User: How does this starting nanobody sit on its target, the MCM-like protein MJ0961 from Methanocaldococcus jannaschii?

Target: RNEELIETLNELGRKKNIIDILSNYLISQIKGYELVKKAIFLQQIKGAFKFLPDGTPLRRDSHILLITDPGIGKSTMLRRIARLFPQNAYASVTTATGGGLTAIVTREATEIGDGWVVKPGVFVRANEGTACIDELTVDKNVMKYILEAMESQTIHVNKGGINVKLPARCAVLAACNPKRGRFDRNLTVIEQIDIPAPLLSRFDLIFPLMDKPNRKSDEEIAEHILNTHIETATKDYKILGAIDIDGITVDEKLLKYYIIYARSCAYIEENQDLYLGEFDETKLIMPYLTDKAKKMIKKYYLEMRKLGEGDNPIPITARQLEAIIRIAEMHAKARLSDKVEDVDAEVAISIIDDCLKQVAYD

Nanobody: EVQLVESGGGVVQPGGSLRLSCAASGFTFSDYILYWYRQAAGIERELIASIDTGGDTNYVDSVKGRFTISRDNSENTMYLQMNSLRAEDTGLYYCATDYYDFLTGSEYDYWGQGTLVTVSS

Predicted structure:
Amino acid sequence: RNEELIETLNELGRKKNIIDILSNYLISQIKGYELVKKAIFLQQIKGAFKFLPDGTPLRRDSHILLITDPGIGKSTMLRRIARLFPQNAYASVTTATGGGLTAIVTREATEIGDGWVVKPGVFVRANEGTACIDELTVDKNVMKYILEAMESQTIHVNKGGINVKLPARCAVLAACNPKRGRFDRNLTVIEQIDIPAPLLSRFDLIFPLMDKPNRKSDEEIAEHILNTHIETATKDYKILGAIDIDGITVDEKLLKYYIIYARSCAYIEENQDLYLGEFDETKLIMPYLTDKAKKMIKKYYLEMRKLGEGDNPIPITARQLEAIIRIAEMHAKARLSDKVEDVDAEVAISIIDDCLKQVAYD
Amino acid sequence: EVQLVESGGGVVQPGGSLRLSCAASGFTFSDYILYWYRQAAGIERELIASIDTGGDTNYVDSVKGRFTISRDNSENTMYLQMNSLRAEDTGLYYCATDYYDFLTGSEYDYWGQGTLVTVSS
């Protein structure tokens, strides 16, 4: 059974445009925004699992912030991703508490008396998955907990004789509106962000999504919505939400299997079960950075450092270099490759460059 | 200053109902886990109900199905609806709160003075 599934997944991975197809399938309710959809899809794949010489794991998650006009569908995107895996979680900052995001420690009556109970918050529930955080700019009181969770990726509970570390190694997909509720085209994007600089700096990718009037695009969006309602009312629901790729029927289940398989770097070692979701991460085969990819990334980094020295001091740092490498790793894994090649570097650079140009230079 | 003030206690016949209230001030109520405890004469104080910041509740078996804990964060008030009261429910009822700050390790516990509930014929 697993052999047949693995053959199908490997066949999908060999298709030249598979990442574009699957990213659009993942977020099919919303038309357009192909680069954003690709970034979110790659985020679900995760970067390579690597260690520093002292045994400290390198961060493999990329964090994405969406800053959108109303009606773009940011909450639809976030809820879609939250539903993708049991390890993904959703919270709105407007209703969240520090404990709800991290951990709640409470006394509860039990059969043998009362005792302390630890209930995981969003960042802990999203361990090894994605924390989808909506309305990020609304309540400053919880931003310090979000910042700490993203930085440390652990939640330490030391209360009532309980002394535990809860892992919170998750990617963050966050969304907010501009400072005044809608983008003002007379202002730069950076002027309209109402997020403290320390927290903003934790996001690898910042996407402004503006609602631009476009009659052709509006007609295409309306047509898509209407066709969805017609299909729902008139067709067998087993067919709804599946696509065909060269004779392979791809549905939600197969998409999930593809992402899980890609996370393991296209190889399942003997005795690992694809369905368990439990991997010995020390046995995974991770893509390595080829010389061509390294040169391309280095060249881009040095060019962007040079721009930061001029009259426009937007510093690109080692953090951005690491982000480019992580995204390139995600892309290589998403096409089931054991190598990060120049094509992977090209896509990673394209994504980062697009974000920087929209936020920093516009 | 922190204050927790219970009210709603009194004398009631078996099978009757009472609604206890705990009015809170001096802290950010919505961040705190809330509890009702009771203490009968000669017995240790016992936890009977809890409600966390997300609204999840827990009850001791002897009150499950009869008592309902609730919170109103807009009024900074916790409630205990007690139905089908029994003689063994007689006692002093305390509200209590609990907070733990994961960033600093700070802990805060606050207790009310209690309200008396007497169930008798």
């Amino acid at each position: 059974r697993n052999e047949e599934l693995i053959e199908t997944l490997n066949e999908l991975g060999r298709k030249k445009n598979i990442i574009d197809i699957l990213s659009n399938y993942l977020i099919s309710q919303i038309k357009g925004y192909e680069l954003v959809k690709k970034a979110i899809f790659l985020q679900q794949i995760k970067g390579a699992f690597k260690f520093l010489p002292d045994g400290t794991p390198l961060r493999r998650d990329s964090h994405i912030l969406l800053i959108t006009d109303p009606g773009i569908g940011k909450s639809t995107m976030l809820r879609r991703i939250a539903r993708l895996f049991p390890q993904n979680a959703y919270a709105s900052v407007t209703t969240a508490t520090g404990g709800g995001l991290t951990a709640i420690v409470t006394r509860e009556a039990t059969e043998i008396g009362d005792g302390w109970v630890v209930k995981p918050g969003v960042f802990v529930r999203a361990n090894e998955g994605t924390a989808c955080i909506d309305e990020l700019t609304v309540d400053k009181n919880v931003m310090k907990y979000i910042l700490e969770a993203m930085e440390s990726q652990t939640i330490h509970v030391n209360k009532g004789g309980i002394n535990v570390k809860l892992p919170a190694r998750c990617a963050v997909l966050a969304a907010c509106n501009p400072k005044r509720g809608r983008f003002d085209r007379n202002l730069t994007v950076i002027e309209q962000i109402d997020i403290p600089a320390p927290l903003l700096s934790r996001f690898d990718l910042i996407f402004p999504l503006m609602d631009k009037p476009n009659r052709k695009s509006d007609e295409e969006i309306a047509e898509h919505i209407l066709n969805t309602h017609i299909e729902t009312a008139t067709k067998d629901y087993k067919i709804l939400g599946a696509i065909d790729i060269d004779g392979i029927t791809v549905d939600e289940k197969l998409l999930k299997y593809y992402i899980i398989y890609a996370r393991s770097c296209a190889y399942i070692e003997e005795n690992q079960d694809l369905y368990l979701g439990e991997f010995d991460e020390t046995k995974l085969i991770m893509p390595y950075l080829t010389d061509k990819a390294k040169k391309m990334i280095k060249k881009y980094y040095l060019e962007m450092r040079k721009l930061g020295e001029g009259d426009n001091p937007i510093p690109i740092t080692a953090r951005q270099l690491e982000a480019i490498i992580r995204i390139a790793e995600m892309h290589a894994k998403a096409r089931l490759s054991d190598k990060v090649e120049d094509v992977d570097a090209e896509v990673a650079i394209s994504i980062i460059d697009d974000c920087l140009k929209q936020v920093a230079y516009d | 200053e922190v204050q927790l003030v219970e009210s709603g206690g009194g004398v009631v016949q078996p099978g009757g109902s009472l609604r206890l209230s705990c009015a809170a001030s001096g802290f950010t109520f919505s961040d705190y886990i809330l509890y009702w405890y009771r203490q009968a004469a000669g017995i240790e104080r016992e936890l009977i109900a809890s409600i966390d910041t997300g609204g999840d509740t827990n009850y001791v078996d002897s009150v499950k199905g009869r008592f309902t804990i609730s919170r109103d964060n807009s009024e900074n008030t916790m409630y205990l609806q007690m139905n089908s009261l029994r003689a063994e429910d007689t006692g002093l009822y305390y509200c209590a709160t609990d907070y733990y700050d994961f960033l600093t390790g700070s802990e805060y516990d606050y207790w009310g003075q209690g309200t008396l509930v007497t169930v008798s014929s």

Advisor: Binder Ile33, Tyr35, Leu47 and Asn58 line a target strand from Ile104 to Ala109, while binder Asp52 pairs with target Lys119. CDR3 reaches another target strand around Asn158 and a helix bearing Tyr145 and Glu148. Numbering is sequential along each chain, without an antibody scheme. The structures and binding outcomes here all come from computation, not measurement.

User: For the first round, tell me what I33Q does to affinity.

Advisor: It raises predicted affinity slightly. In CDR1, isoleucine rests against target Ile104 and Thr106. Glutamine keeps both contacts, and its amide adds a hydrogen bond to the backbone of target Val105, a likely source of the gain. Binder Asp109 also picks up a salt bridge to target Lys159. This becomes the current lead.

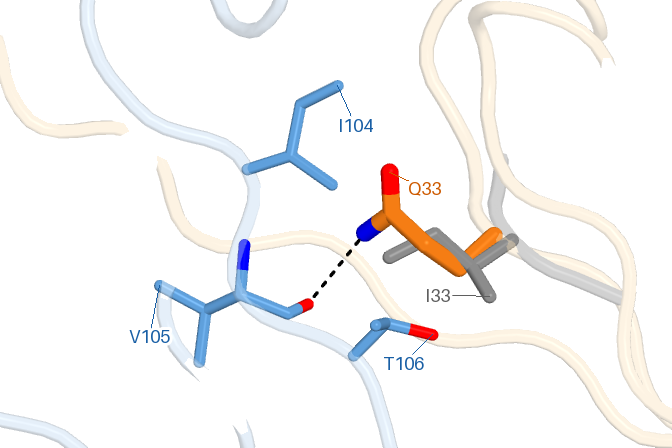
I33Q beside target Ile104, Val105 and Thr106, with the old side chain gray, the new one orange and target residues blue. Throughout, dashed lines are the polar contacts of just the one model drawn; a bond that most other predictions lack is treated as absent in the text.

User: Do Q33T, T53I and S106T make the association less stable?

Advisor: Yes, slightly, in the prediction, so the current lead stays. The shorter Thr33 keeps target Thr106 but loses Ile104 and Val105. In CDR2, Ile53 gives up threonine's hydrogen bond to target Thr97, still touching it and now Ile104 too. Binder position 106, in CDR3, makes no lasting contact either way. Lost hydrogen bonds may outweigh the added packing.

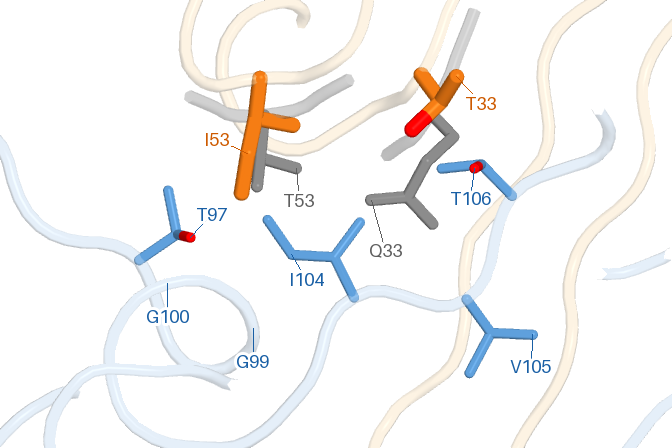
T53I and Q33T with target Thr97, Ile104, Val105 and Thr106.

User: With G54Y, D61K and S106T, is the binder tighter or looser?

Advisor: Neither; predicted affinity is about level, and the mutations are dropped. Where CDR2's Gly54 has no steady partner, tyrosine lies against target Gly100 and Ile104 and hydrogen-bonds to the Gly100 backbone. Binder Thr53 loses its bond to target Thr97, perhaps offsetting that. Framework position 61 and CDR3 position 106 stay unengaged.

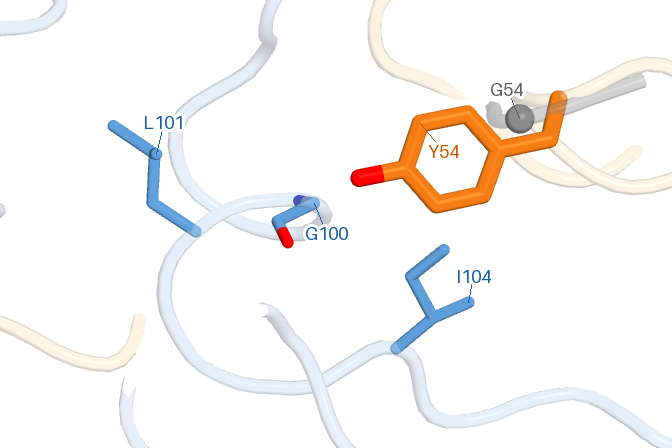
G54Y with target Gly100, Leu101 and Ile104.

User: Explain briefly how S30R, G54Y, D61K and Y110H change binding.

Advisor: They boost predicted binding, and all four enter the current lead. Tyr54 makes the same trade as before, while positions 61 and 110, the latter in CDR3, hold no contacts. In CDR1, Ser30 only grazes target Thr97, whereas the long, positive arginine bonds to the backbone of target Ala96 and pairs with Asp139. That suggests Arg30 contributes, though no variant isolates it.

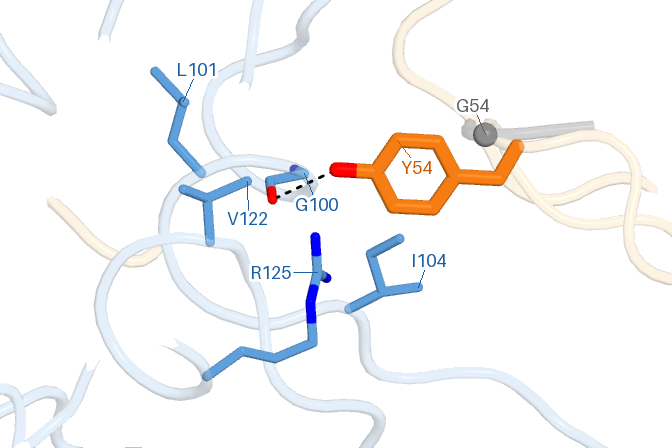
G54Y with target Gly100, Ile104, Val122 and Arg125.

User: Following Q33T, Y99T and F102W, how does the binder compare with the current lead?

Advisor: It is predicted to bind slightly worse and is set aside. Thr33 again loses target Ile104 and Val105. In CDR3, Thr99 lacks tyrosine's hydrogen bond to target Tyr145 and merely brushes Val105 and Trp116. Trp102 keeps phenylalanine's contacts and adds a hydrogen bond to target Thr102, so the losses could be masking a useful mutation.

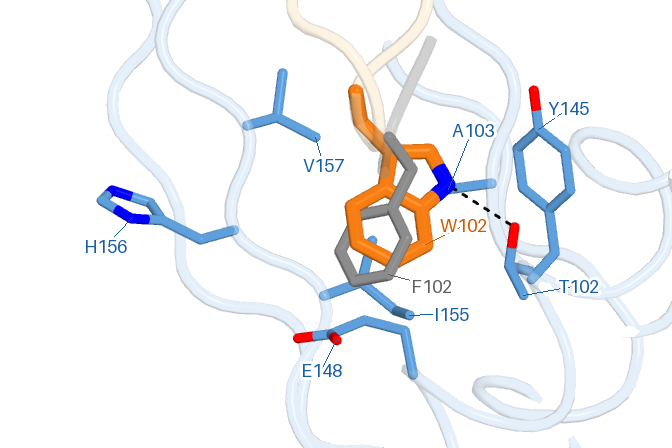
F102W with target Thr102, Ala103, Tyr145, Glu148 and Ile155.

User: Do Y32H, K64Q and F102W impair binding?

Advisor: No, they slightly improve modelled binding, and all three carry forward. Like phenylalanine, binder Trp102 nestles among target Thr102, Tyr145, Glu148 and Ile155, but its ring NH can also donate a hydrogen bond, here to Thr102. CDR1 position 32 and framework position 64 have no steady partners, making tryptophan the plausible but unproven contributor. Elsewhere, binder Tyr54 gains a bond to the backbone of target Gly121, and binder Tyr99 loses its bond to target Tyr145.

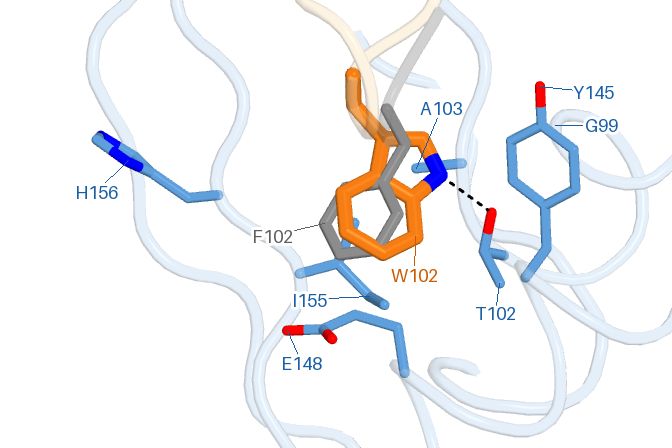
F102W with target Thr102, Tyr145, Glu148 and Ile155.

User: Tell me what D109E does to affinity.

Advisor: It leaves predicted affinity essentially unchanged and is not kept. This CDR3 mutation lengthens an acidic side chain that has no steady target contact in either form. Binder Arg30 loses its salt bridge to target Asp139 without evident cost, which cautions against crediting that pair too heavily.

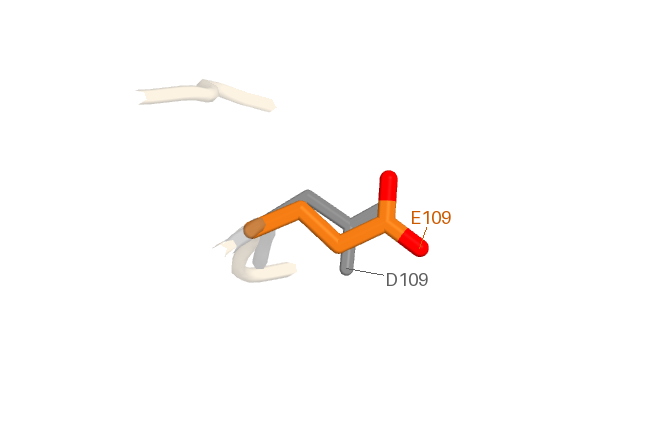
D109E, with no target residue near enough to draw.

User: Do D31H, N58V and Y100Q make the association less stable?

Advisor: Yes, it is predicted to be far less stable, and the current lead stands. Beforehand, CDR1's Asp31 touches target Thr97, CDR2's Asn58 bonds to the backbone of target Ala109, and CDR3's Tyr100 bonds to the backbone of target Asn158 while lying against Val105 and Lys159. Valine has no polar side chain, and glutamine has no broad ring, so several anchors may go at once. The variant cannot be placed reliably, however, so its contacts are unknown and no single mutation can be blamed.

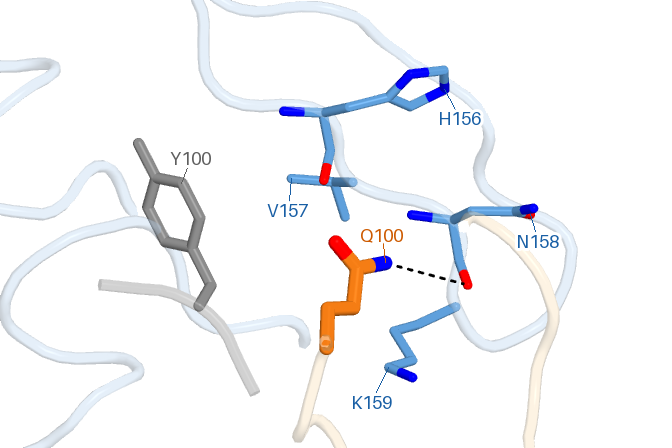
Y100Q with target His156 to Lys159, the old binder laid onto the new pose.

User: Is the Y99H variant a tighter or a looser binder?

Advisor: Neither; its computed affinity roughly matches the current lead, which stays. Binder Tyr99 here only skims target Tyr145 and Lys159, and histidine skims Lys159 alone, so there seems little to lose.

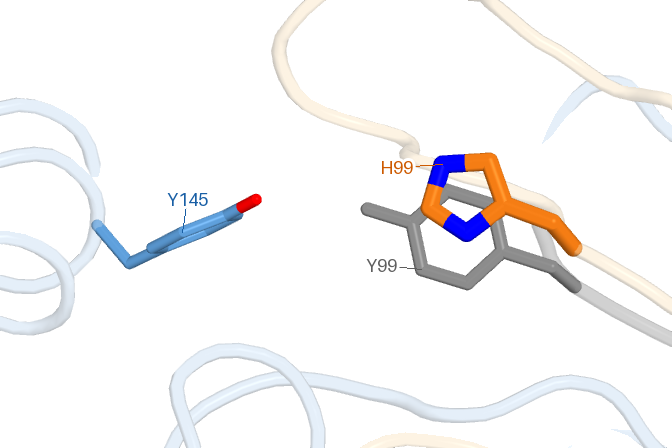
Y99H with target Tyr145.

User: How do H32Y, Q64K and S106T change binding?

Advisor: They leave predicted binding much as it is, and none is adopted. That fits three positions with no steady hold on the target before or after.

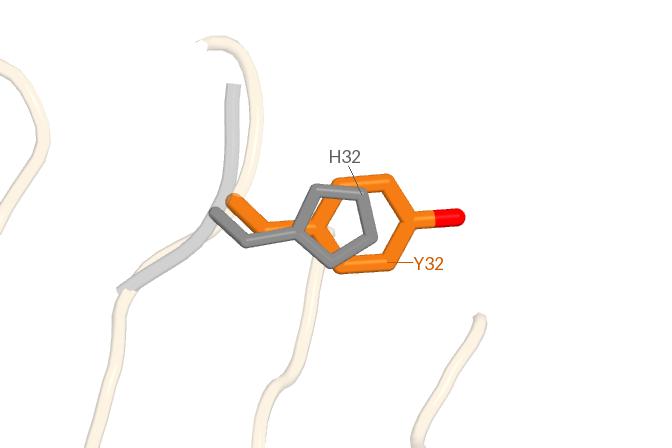
H32Y, with no target residue near enough to draw.

User: After H32Y, Q33T and Q64K, how does binding compare?

Advisor: It is slightly worse in the prediction, so nothing carries forward. Positions 32 and 64 remain unengaged, while Thr33 loses the bond to target Val105. Binder Tyr35 and Ser50 also lose hydrogen bonds to target Thr106 and Arg107, respectively, suggesting that Gln33 helps seat its neighbours along the strand.

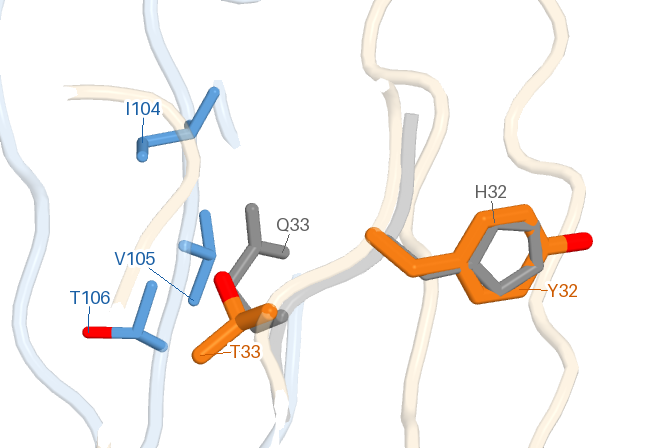
Q33T and H32Y with target Ile104, Val105 and Thr106.

User: Does combining H32Y with D109E impair binding?

Advisor: No, it improves predicted binding, giving a new current lead. Neither position holds the target before or after, although binder Tyr99 regains its hydrogen bond to target Tyr145. D109E alone is neutral, and H32Y brings no gain in the earlier combinations, so the pair may act together on loop shape. The contacts do not settle it.

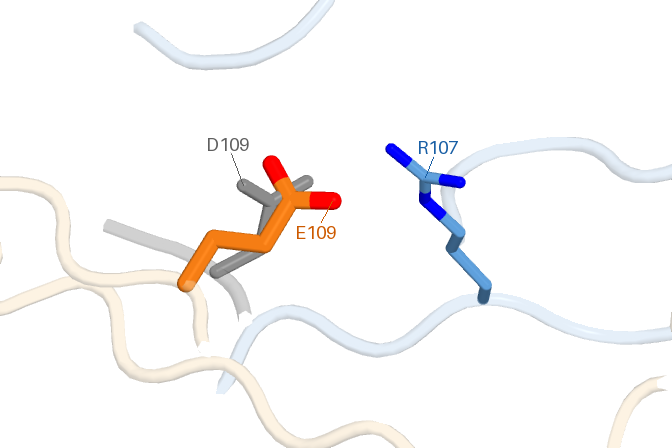
D109E with target Arg107.

User: Tell me what Y32H, Q33T and Q64K do to affinity.

Advisor: They lower predicted affinity slightly and are discarded. Thr33 keeps only target Thr106, and positions 32 and 64 still have no partners. Binder Tyr35, Asp56 and Tyr99 lose their polar links to target Thr106, Lys119 and Tyr145, respectively, so the disturbance appears to spread.

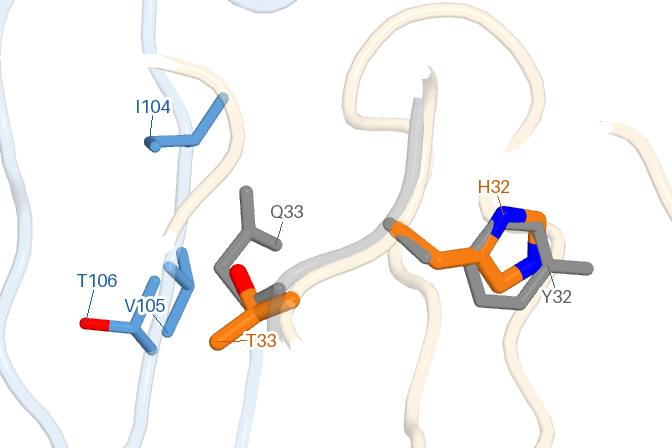
Q33T and Y32H with target Ile104, Val105 and Thr106.

User: Do Y32H and K61A destabilize the association?

Advisor: Yes, the modelled association is slightly less stable, so the current lead remains. Neither position engages the target in either form, but binder Gln33 slips off target Ile104. An indirect effect of His32 would fit the earlier gain on restoring tyrosine alongside Glu109, though Ala61 could contribute.

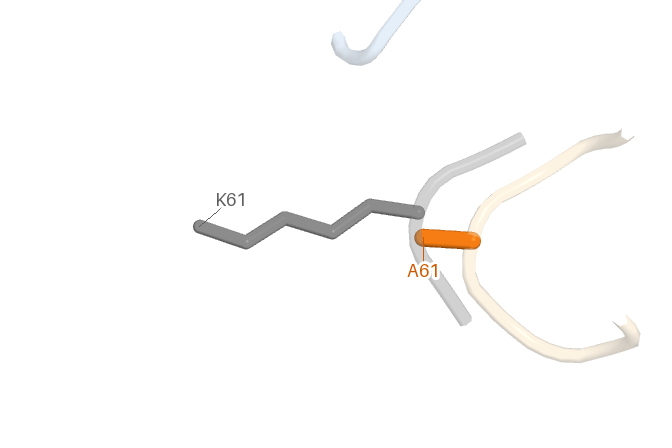
K61A, with no target residue near enough to draw.

User: Does D56E give a tighter or a looser binder?

Advisor: Neither; expected affinity is about the same, and Asp56 stays. Both acids form a salt bridge from CDR2 to target Lys119, so length seems unimportant here. Nearby packing shifts away from target Ile104 and toward Ala96 and Thr97.

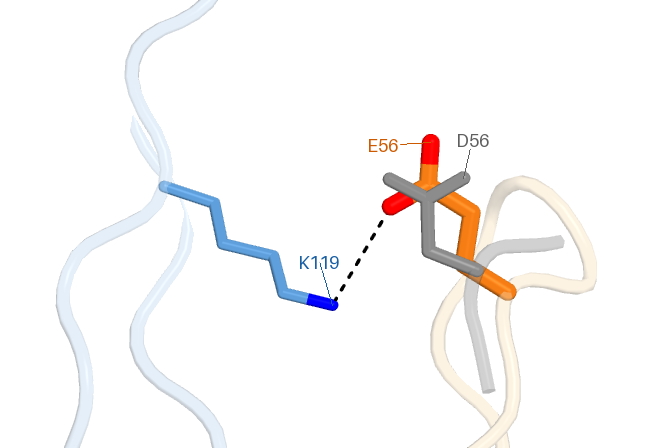
D56E with target Lys119.

User: Explain how Q64K and Y99H change binding.

Advisor: They leave computed binding about as it is and are not retained. Position 64 stays unengaged. His99 gives up tyrosine's hydrogen bond to target Tyr145 and finds no replacement, which suggests that bond is dispensable.

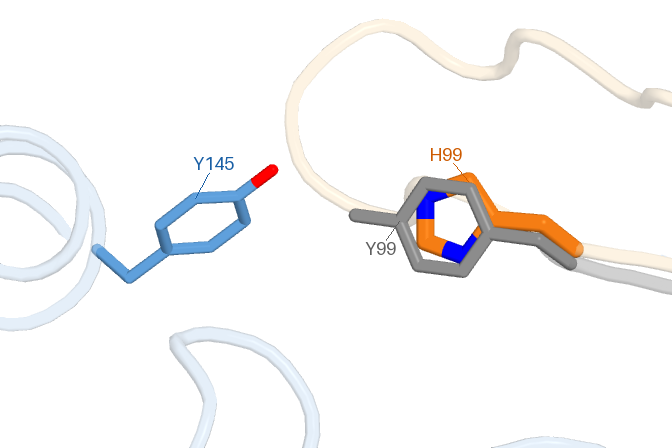
Y99H with target Tyr145.

User: Following Q33T, Q64K and Y99H, how does the binder compare with the current lead?

Advisor: It is predicted to bind worse and is dropped. Only Q33T separates it from the previous, neutral variant, so the decline traces to that mutation in this setting. Thr33 loses target Ile104 and Val105, and binder Tyr35 and Ser50 again lose hydrogen bonds to that strand. New salt bridges from binder Asp98 and Glu109 to target Arg107 apparently cannot compensate.

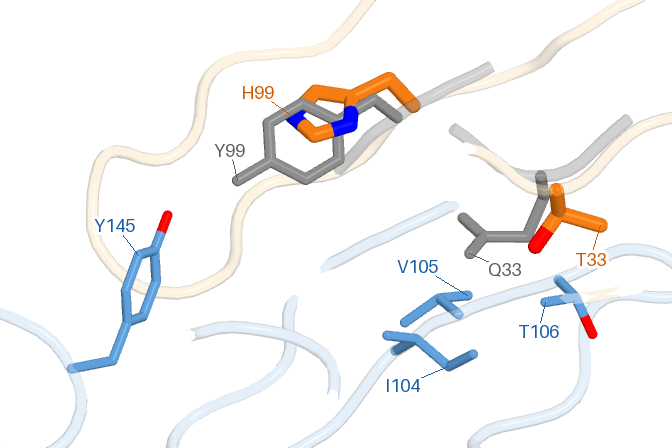
Q33T and Y99H with target Ile104, Val105, Thr106 and Tyr145.

User: Which design is best overall?

Advisor: The one from the round pairing H32Y with D109E, predicted to bind far better than the start, with a confidently modelled interface. It carries S30R, I33Q, G54Y, D61K, K64Q, F102W, D109E and Y110H, with the original Tyr32 restored.

Its sequence is: EVQLVESGGGVVQPGGSLRLSCAASGFTFRDYQLYWYRQAAGIERELIASIDTYGDTNYVKSVQGRFTISRDNSENTMYLQMNSLRAEDTGLYYCATDYYDWLTGSEYEHWGQGTLVTVSS

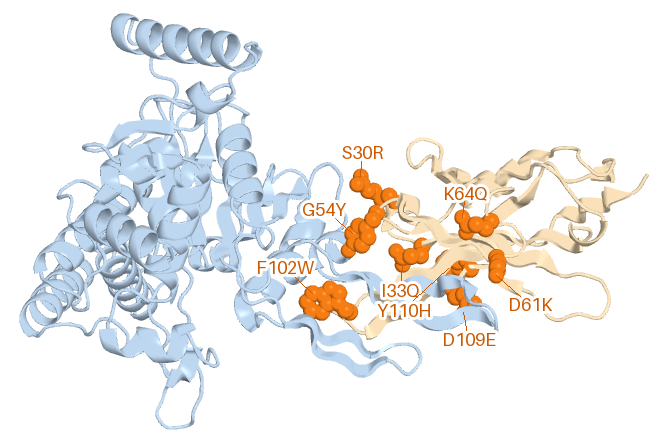
The whole final complex, with the target pale blue, the binder pale orange and side chains that differ from the start as orange spheres.

User: What does this target want from a binder?

Advisor: The predictions favor side chains that hydrogen-bond to the target's exposed backbone. Binder Gln33, Tyr35, Ser50 and Asn58 do this along the target strand from Val105 to Ala109, with binder Leu47 packing alongside. Glutamine at 33 has the clearest support, probably because it combines reach with a polar tip.

The favored design also sets acids at binder positions 52 and 56 against target Lys119, and binder Glu107 against target Lys159. Its aromatics both pack and hydrogen-bond: Tyr54 by target Gly100, Tyr100 by target Asn158, and Trp102 by target Thr102 and Tyr145, though none is tested alone. Binder Asp101 and Leu103 add polar and nonpolar contact with target Tyr145. Tyr32 with Glu109 seems to help indirectly, while Arg30 keeps no steady contact in the final complex.

The predictions tolerate glutamate at binder position 56 and histidine at 99. They disfavor threonine at 33 in every combination tried and, most strongly, making D31H, N58V and Y100Q together.